User: The target is the S1-like domain of Schizosaccharomyces pombe protein C146.08c, and the binder is an antibody Fv. Where do they meet?

Target: SFDPPARLEKDQVVAKVVQLKGSALFMVVENNGQELLVEMPPKYRNKIWVRRNGFVIVDKSEFLEKDNKIDGTILYV

Starting design: VH: QVQLVQSGAEVKKPGASVKVSCKASGYTFDSRSLHWVRQAPGQGLEWMGYILRVADLANYHQNFKDRVTMTRDTSISTAYMELSRLRSDDTAVYYCARQPRLRRHSTLDIPWGQGTTVTVSS VL: DIVMSQSPSSLSASVGDRVTITCKSSQSLYYSSNEKDLLAWYQQKPGKSPKLLIYWASTLQSGVPDRFSGSGSGTDFTLTISSLQPEDFATYYCQQLIRGWTFGQGTKLEIK

Predicted complex (target, then binder):
């Protein structure tokens, strides 16, 4: 049979939302215990609703090489 | 410099509870999860679970989920692990340890507490 | 849960011997975000806390002698000590960090 597609690009991860931080910032957690501070891009603010215990796809690509407080951006809820 | 300083040794009777504290310094406390690991005399390292840095949420290993509670008090940068209904085989050294960042090019950085000896005997 | 199976549980060896210890995980430990296998090796002496030797399967921790090396990927990993020294008699543990933590049961290395 054909496996369902779970197409994550390199440096994209699935994470669970554990806290809403305001100002379009969210704390999320990967299954390995890594907590990430992630932001909703400005173009999607007030258009896409992120809820506690929901799941998001996070893009870390800009942030893995840098020593930032922000760990990624939300791509998909 | 990151430090995790744990509370002192405890002697308990079977059926009691113990609450071990882990006070953190040298980093932003609510930026990292904390893990708890124990080691009984002559035995291997046993992971008990971790408490997330937010929302007082914890993930417990199946062997402990019915008896362990992990909490945090961010105002004093302190995590707690409470184990209830103690048995003699809960005699062990209990450690807290900080979740590392898993960045590209990063080293593995896991600060450990000094350990807390808990002895459960009649 | 990810199971870590460590082998052997104990062994006796002499100073100067080459020793290998293996660790198998029930699932791949590869983490794509940092492109590493999330496996570490620790040394522990009686009465002391564990000391990190190797991380990301093969990277030697600072201050650890280069007679220690790690190899393997995915699910199969090996710690090698190329020429045993008296201070190397200890218990060794592998640890996975991809999904919570799991430690191997340990390998006690004793003087023959």

Model: The site spans a hydrophobic strand patch at V18 and V29, the mostly polar stretch E30 to E35, and charged loop residues including D11, K60 and E65. Target residues have no prefix; H: and L: mark the binder's heavy and light chains, each numbered sequentially. All structures and outcomes here are computed predictions, not laboratory measurements.

User: What do H:Y50F, H:H105Y, L:Y31T and L:E35V do together?

Model: This variant underperforms the start in silico. Originally, H:Y50 rests against G33, H:H105 hydrogen-bonds to E65, L:Y31 bonds to E30 and K60, and L:E35 pairs with K10. Losing polar partners may hurt, but the new pose is too uncertain to tell.

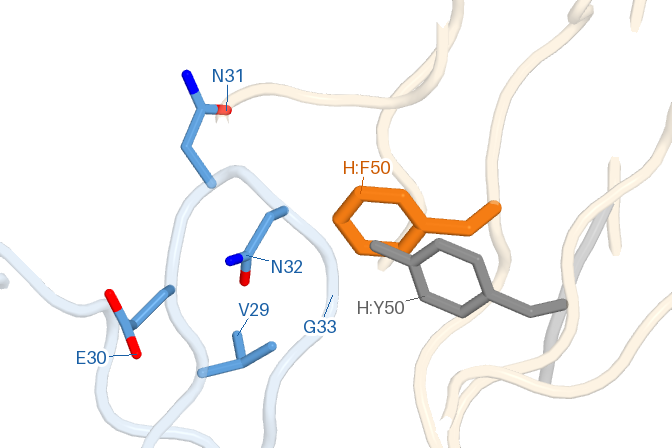
H:Y50F beside target V29 to G33, with the old side chain gray, the new orange and target residues blue. These views use one predicted model apiece and draw its polar contacts as dashes; some don't hold up in repeat predictions, and the text doesn't count them.

User: How about H:V54Y, H:R101Y, L:E35D and L:I98T?

Model: In silico, they underperform the start. There, H:V54 nestles against V18, Q19 and M27, H:R101 forms a salt bridge with D71, and L:I98 grazes N32. Crowding or lost charge could be responsible, though no reliable pose shows it.

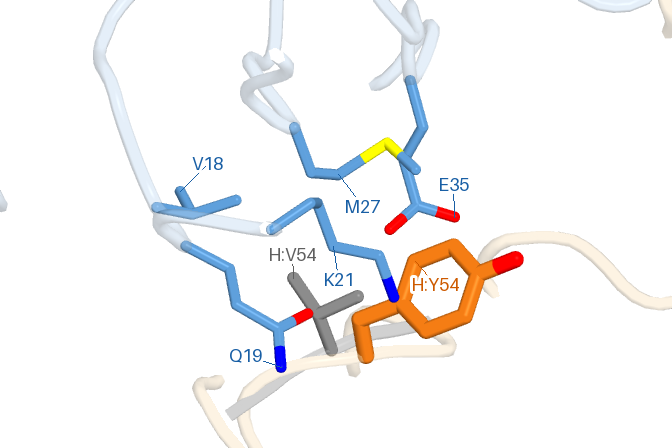
H:V54Y near target V18, Q19 and M27.

User: And H:A55D, H:R104N, L:S33D and L:I98N?

Model: The set underperforms in silico and is dropped. Beforehand, H:R104 bridges to D11 and E65, L:S33 bonds to K60, and H:A55 and L:I98 skim V18 and N32, respectively. The new contacts are unresolved, but removing a positive charge near acidic loops or placing aspartate beside hydrophobic V18 could be costly.

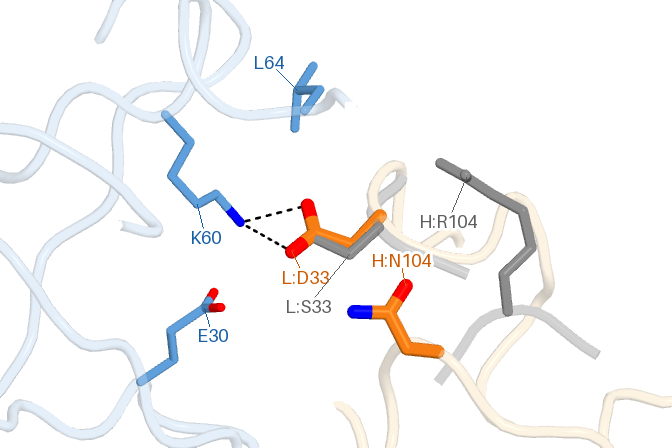
L:S33D and H:R104N near target E30, K60 and L64, with the old binder overlaid on the new pose.

User: What about H:L102H and H:R103Y in CDR-H3?

Model: Against the start, the pair underperforms in silico. The original H:L102 backbone bonds to Q34, while H:R103 reaches D71 and the backbones of F63, K66 and N68. Tyrosine probably cannot reproduce arginine's network, although the variant cannot be placed with confidence.

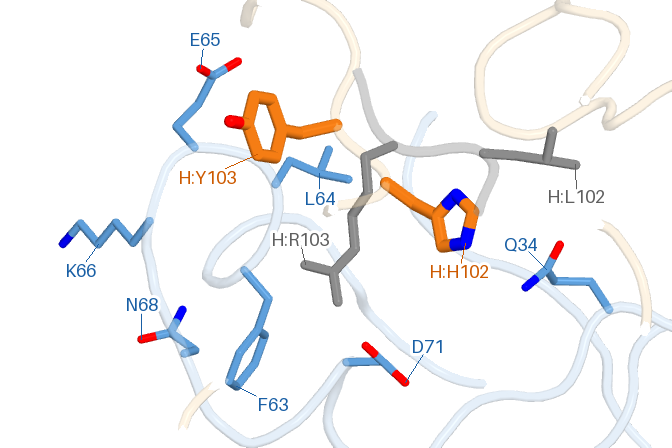
H:L102H and H:R103Y with target Q34, F63, K66, N68 and D71.

User: What does L:R99D in CDR-L3 do alone?

Model: It ties with the start in silico and is not kept. Either residue only brushes N31 and N32, which may explain why reversing the charge matters little here. Elsewhere, H:P100 gains a backbone bond to Q34 while H:R101 loses its bridge to D71.

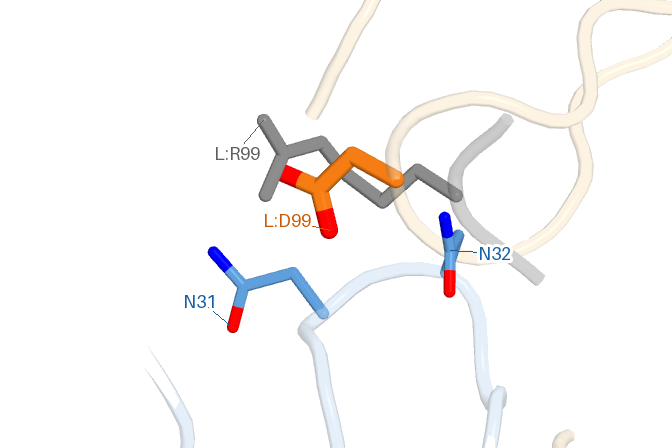
L:R99D beside target N31 and N32.

User: And H:H105G in CDR-H3?

Model: The predicted result is about level, so the start remains the running best. Glycine gives up the hydrogen bond to E65, and H:R101 switches from D71 to D67. The histidine's bond seems dispensable, or is offset by such rearrangements.

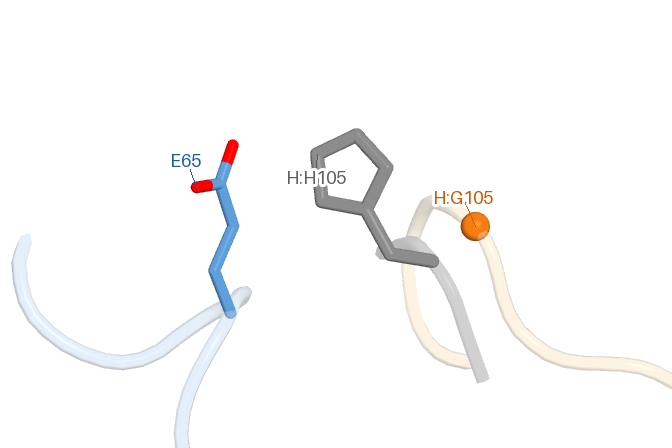
H:H105G beside target E65.

User: How do H:R53P and H:V54E in CDR-H2 fare?

Model: They probably underperform in silico, and neither is kept. H:R53 originally holds E35 through a salt bridge and a backbone hydrogen bond. Proline lacks both the charge and the backbone NH, while glutamate replaces a valine lying against V18 and M27. Without a dependable pose, either explanation is tentative.

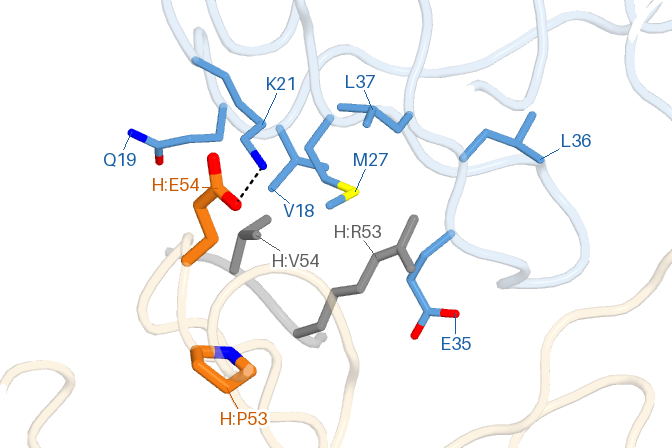
H:R53P and H:V54E near target V18, Q19, M27 and E35.

User: What about H:L52V and H:L57Y in that loop?

Model: This pair outperforms the start in silico and becomes the running best. H:V52 keeps leucine's contacts with V29 and E35, while H:Y57 covers K16, V18 and V29, where leucine reached only V18. H:S33 and H:Y50 gain bonds to the target backbone, though H:R53 loses some packing. A broad ring plausibly suits this patch, but the swaps' contributions cannot be separated.

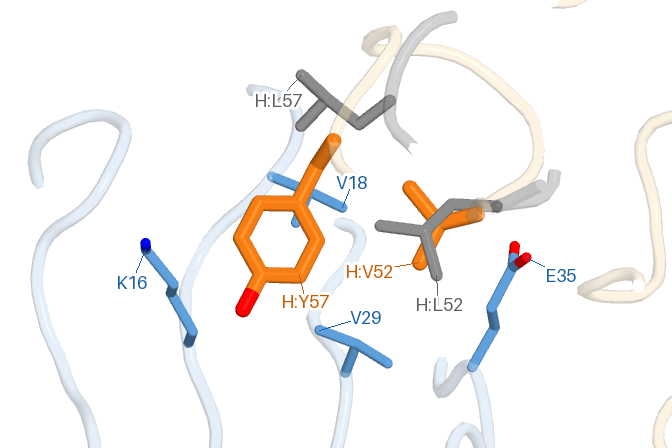
H:L52V and H:L57Y with target K16, V18, V29 and E35.

User: From there, what do H:Y57F and L:Q61K do?

Model: They roughly match the running best in silico and are not adopted. Phenylalanine covers the same K16, V18 and V29, suggesting that the ring matters more than the hydroxyl. Neither L:Q61 nor L:K61, in CDR-L2, makes lasting contact with the target.

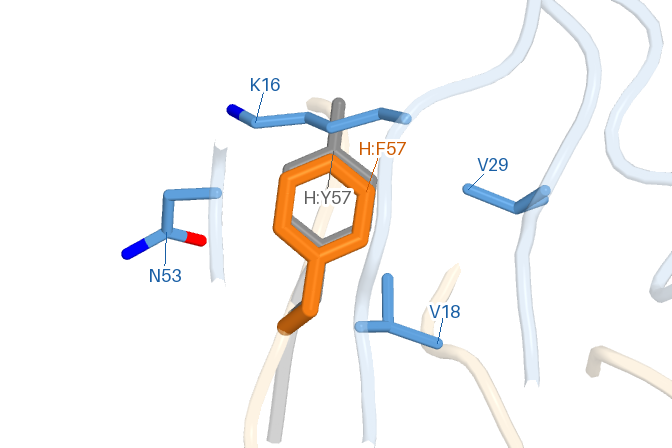
H:Y57F near target K16, V18, V29 and N53.

User: And H:V54K with H:L102F?

Model: Little changes in silico, so the running best stands. Like valine, H:K54 stays at the fringe near Q19. H:F102 retains the packing against N32 and Q34 and adds a backbone bond to Q34. Further bonds appear elsewhere and H:R104 leaves L64, but the contacts do not clearly explain the tie.

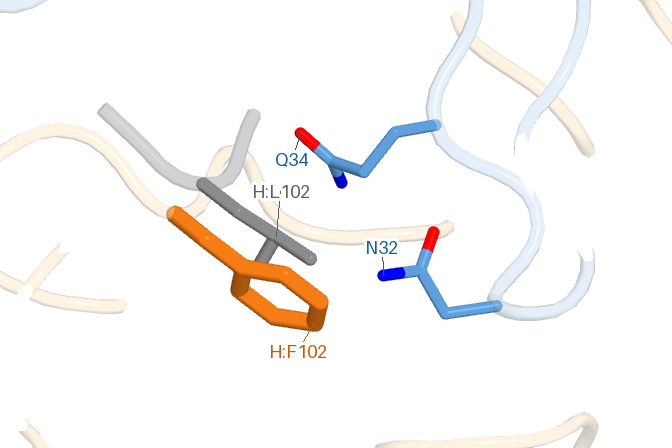
H:L102F beside target N32 and Q34.

User: What happens with H:R32Y, H:Y50L, L:R99Y and L:G100T?

Model: The variant underperforms the running best in silico. H:Y50 lies against V29 and G33 and bonds to the E30 backbone, whereas leucine merely grazes G33. H:Y32 loses arginine's faint touch on E35, and both light-chain positions keep their contacts. H:S33 also loses bonds to G33 and E35. Removing the H:Y50 ring and hydroxyl is a plausible cause, though not an isolated one.

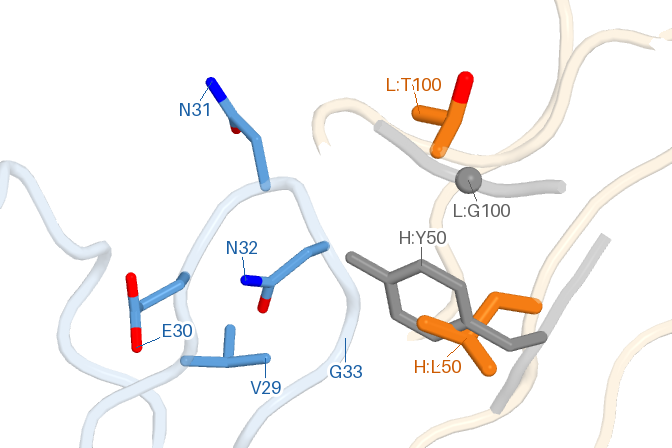
H:Y50L and L:G100T along target V29 to G33.

User: How about H:V54K, H:Q99N, H:L102F and L:G100I?

Model: Together they outperform the running best in silico, and all are carried forward. In CDR-H3, the shorter H:N99 keeps glutamine's bond to the N32 backbone and adds one to the G33 backbone. H:K54 remains peripheral, H:F102 packs against and bonds to Q34, and L:I100 still offers its backbone to N31, which H:Y50 now engages too. Since H:V54K and H:L102F were neutral as a pair, the gain likely needs H:Q99N, L:G100I or both.

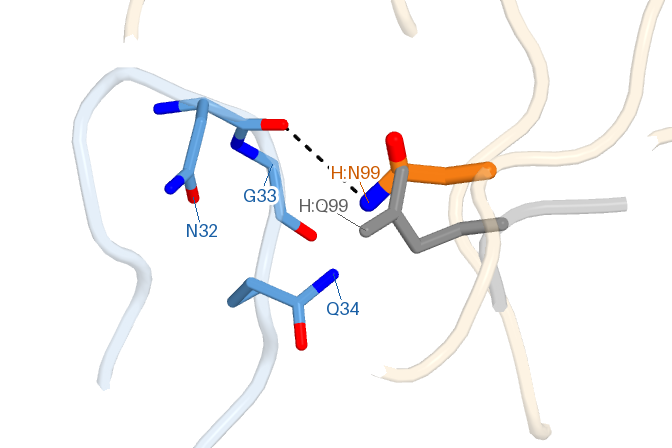
H:Q99N beside target N32, G33 and Q34.

User: What does L:R99D do in this background?

Model: It slightly outperforms in silico, giving a new running best. Where arginine only skims N31 and N32, aspartate hydrogen-bonds to N31. H:N59 also gains a bond to N31, while L:I100 loses its own. The same swap was neutral earlier, so its value apparently depends on surroundings that let it reach N31.

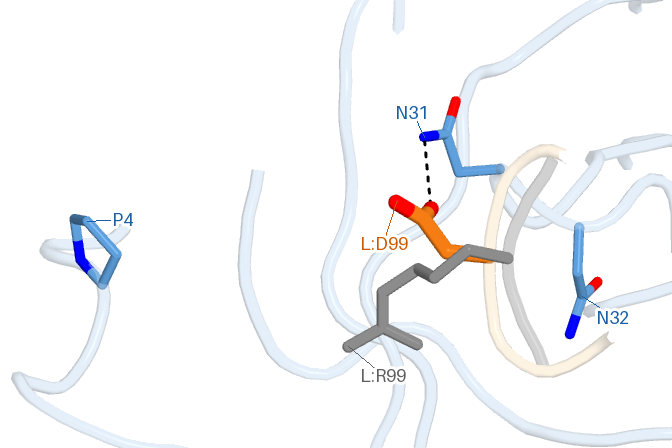
L:R99D with target P4, N31 and N32.

User: And H:S33N, H:Y50V, H:N59T and L:L97H?

Model: In silico, this variant underperforms by a wide margin. H:N33 loses serine's bonds to G33 and E35, H:T59 loses the bond to N31, and H:V50 trades tyrosine's packing and hydrogen bonds for a faint touch on N31. L:H97, like leucine, hardly reaches N32. The binder shifts, and H:R104 parts from D11 and L64. The central bonding network probably holds the pose, but no single swap can be blamed.

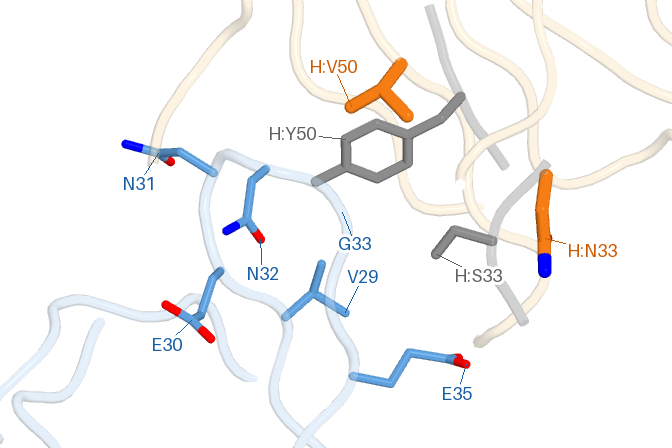
H:Y50V and H:S33N near target V29 to G33 and E35.

User: Which design is best overall?

Model: The one carrying H:L52V, H:V54K, H:L57Y, H:Q99N, H:L102F, L:R99D and L:G100I. It far outperforms the start in silico, with moderate confidence in its predicted interface.

Final design: VH: QVQLVQSGAEVKKPGASVKVSCKASGYTFDSRSLHWVRQAPGQGLEWMGYIVRKADYANYHQNFKDRVTMTRDTSISTAYMELSRLRSDDTAVYYCARNPRFRRHSTLDIPWGQGTTVTVSS VL: DIVMSQSPSSLSASVGDRVTITCKSSQSLYYSSNEKDLLAWYQQKPGKSPKLLIYWASTLQSGVPDRFSGSGSGTDFTLTISSLQPEDFATYYCQQLIDIWTFGQGTKLEIK

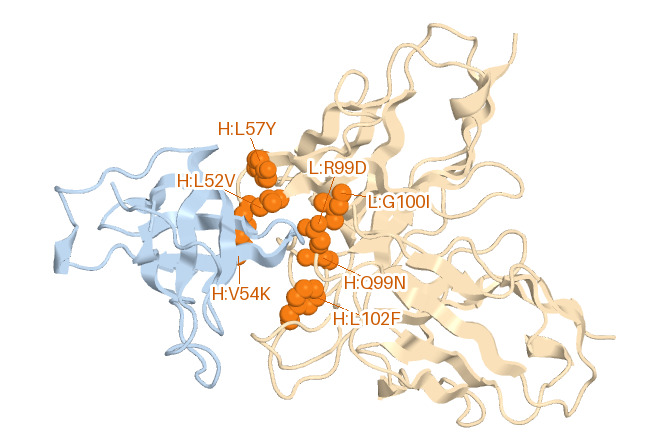
The final complex, with the target pale blue, the binder pale orange and changed side chains as orange spheres.

User: What does this target want from a binder?

Model: The predictions favor an aromatic ring at H:57 over K16, V18 and V29, beside compact hydrophobic H:V52 and H:A55. Along E30 to E35, they favor hydrogen bonds to the target backbone from small H:S33, H:Y50 and the short amide H:N99, with H:F102 lying against N32 and Q34. H:N59 and L:D99 supply polar partners for N31. At the loops, positive H:R104 meets D11 and E65, while the hydroxyl-bearing L:Y31 and L:S33 meet K60.

They disfavor variants that replace H:Y50, enlarge H:S33 or remove the CDR-H3 arginines, and probably proline at H:53 with glutamate at H:54. Those warnings all come from combined swaps, so each position's share remains an inference.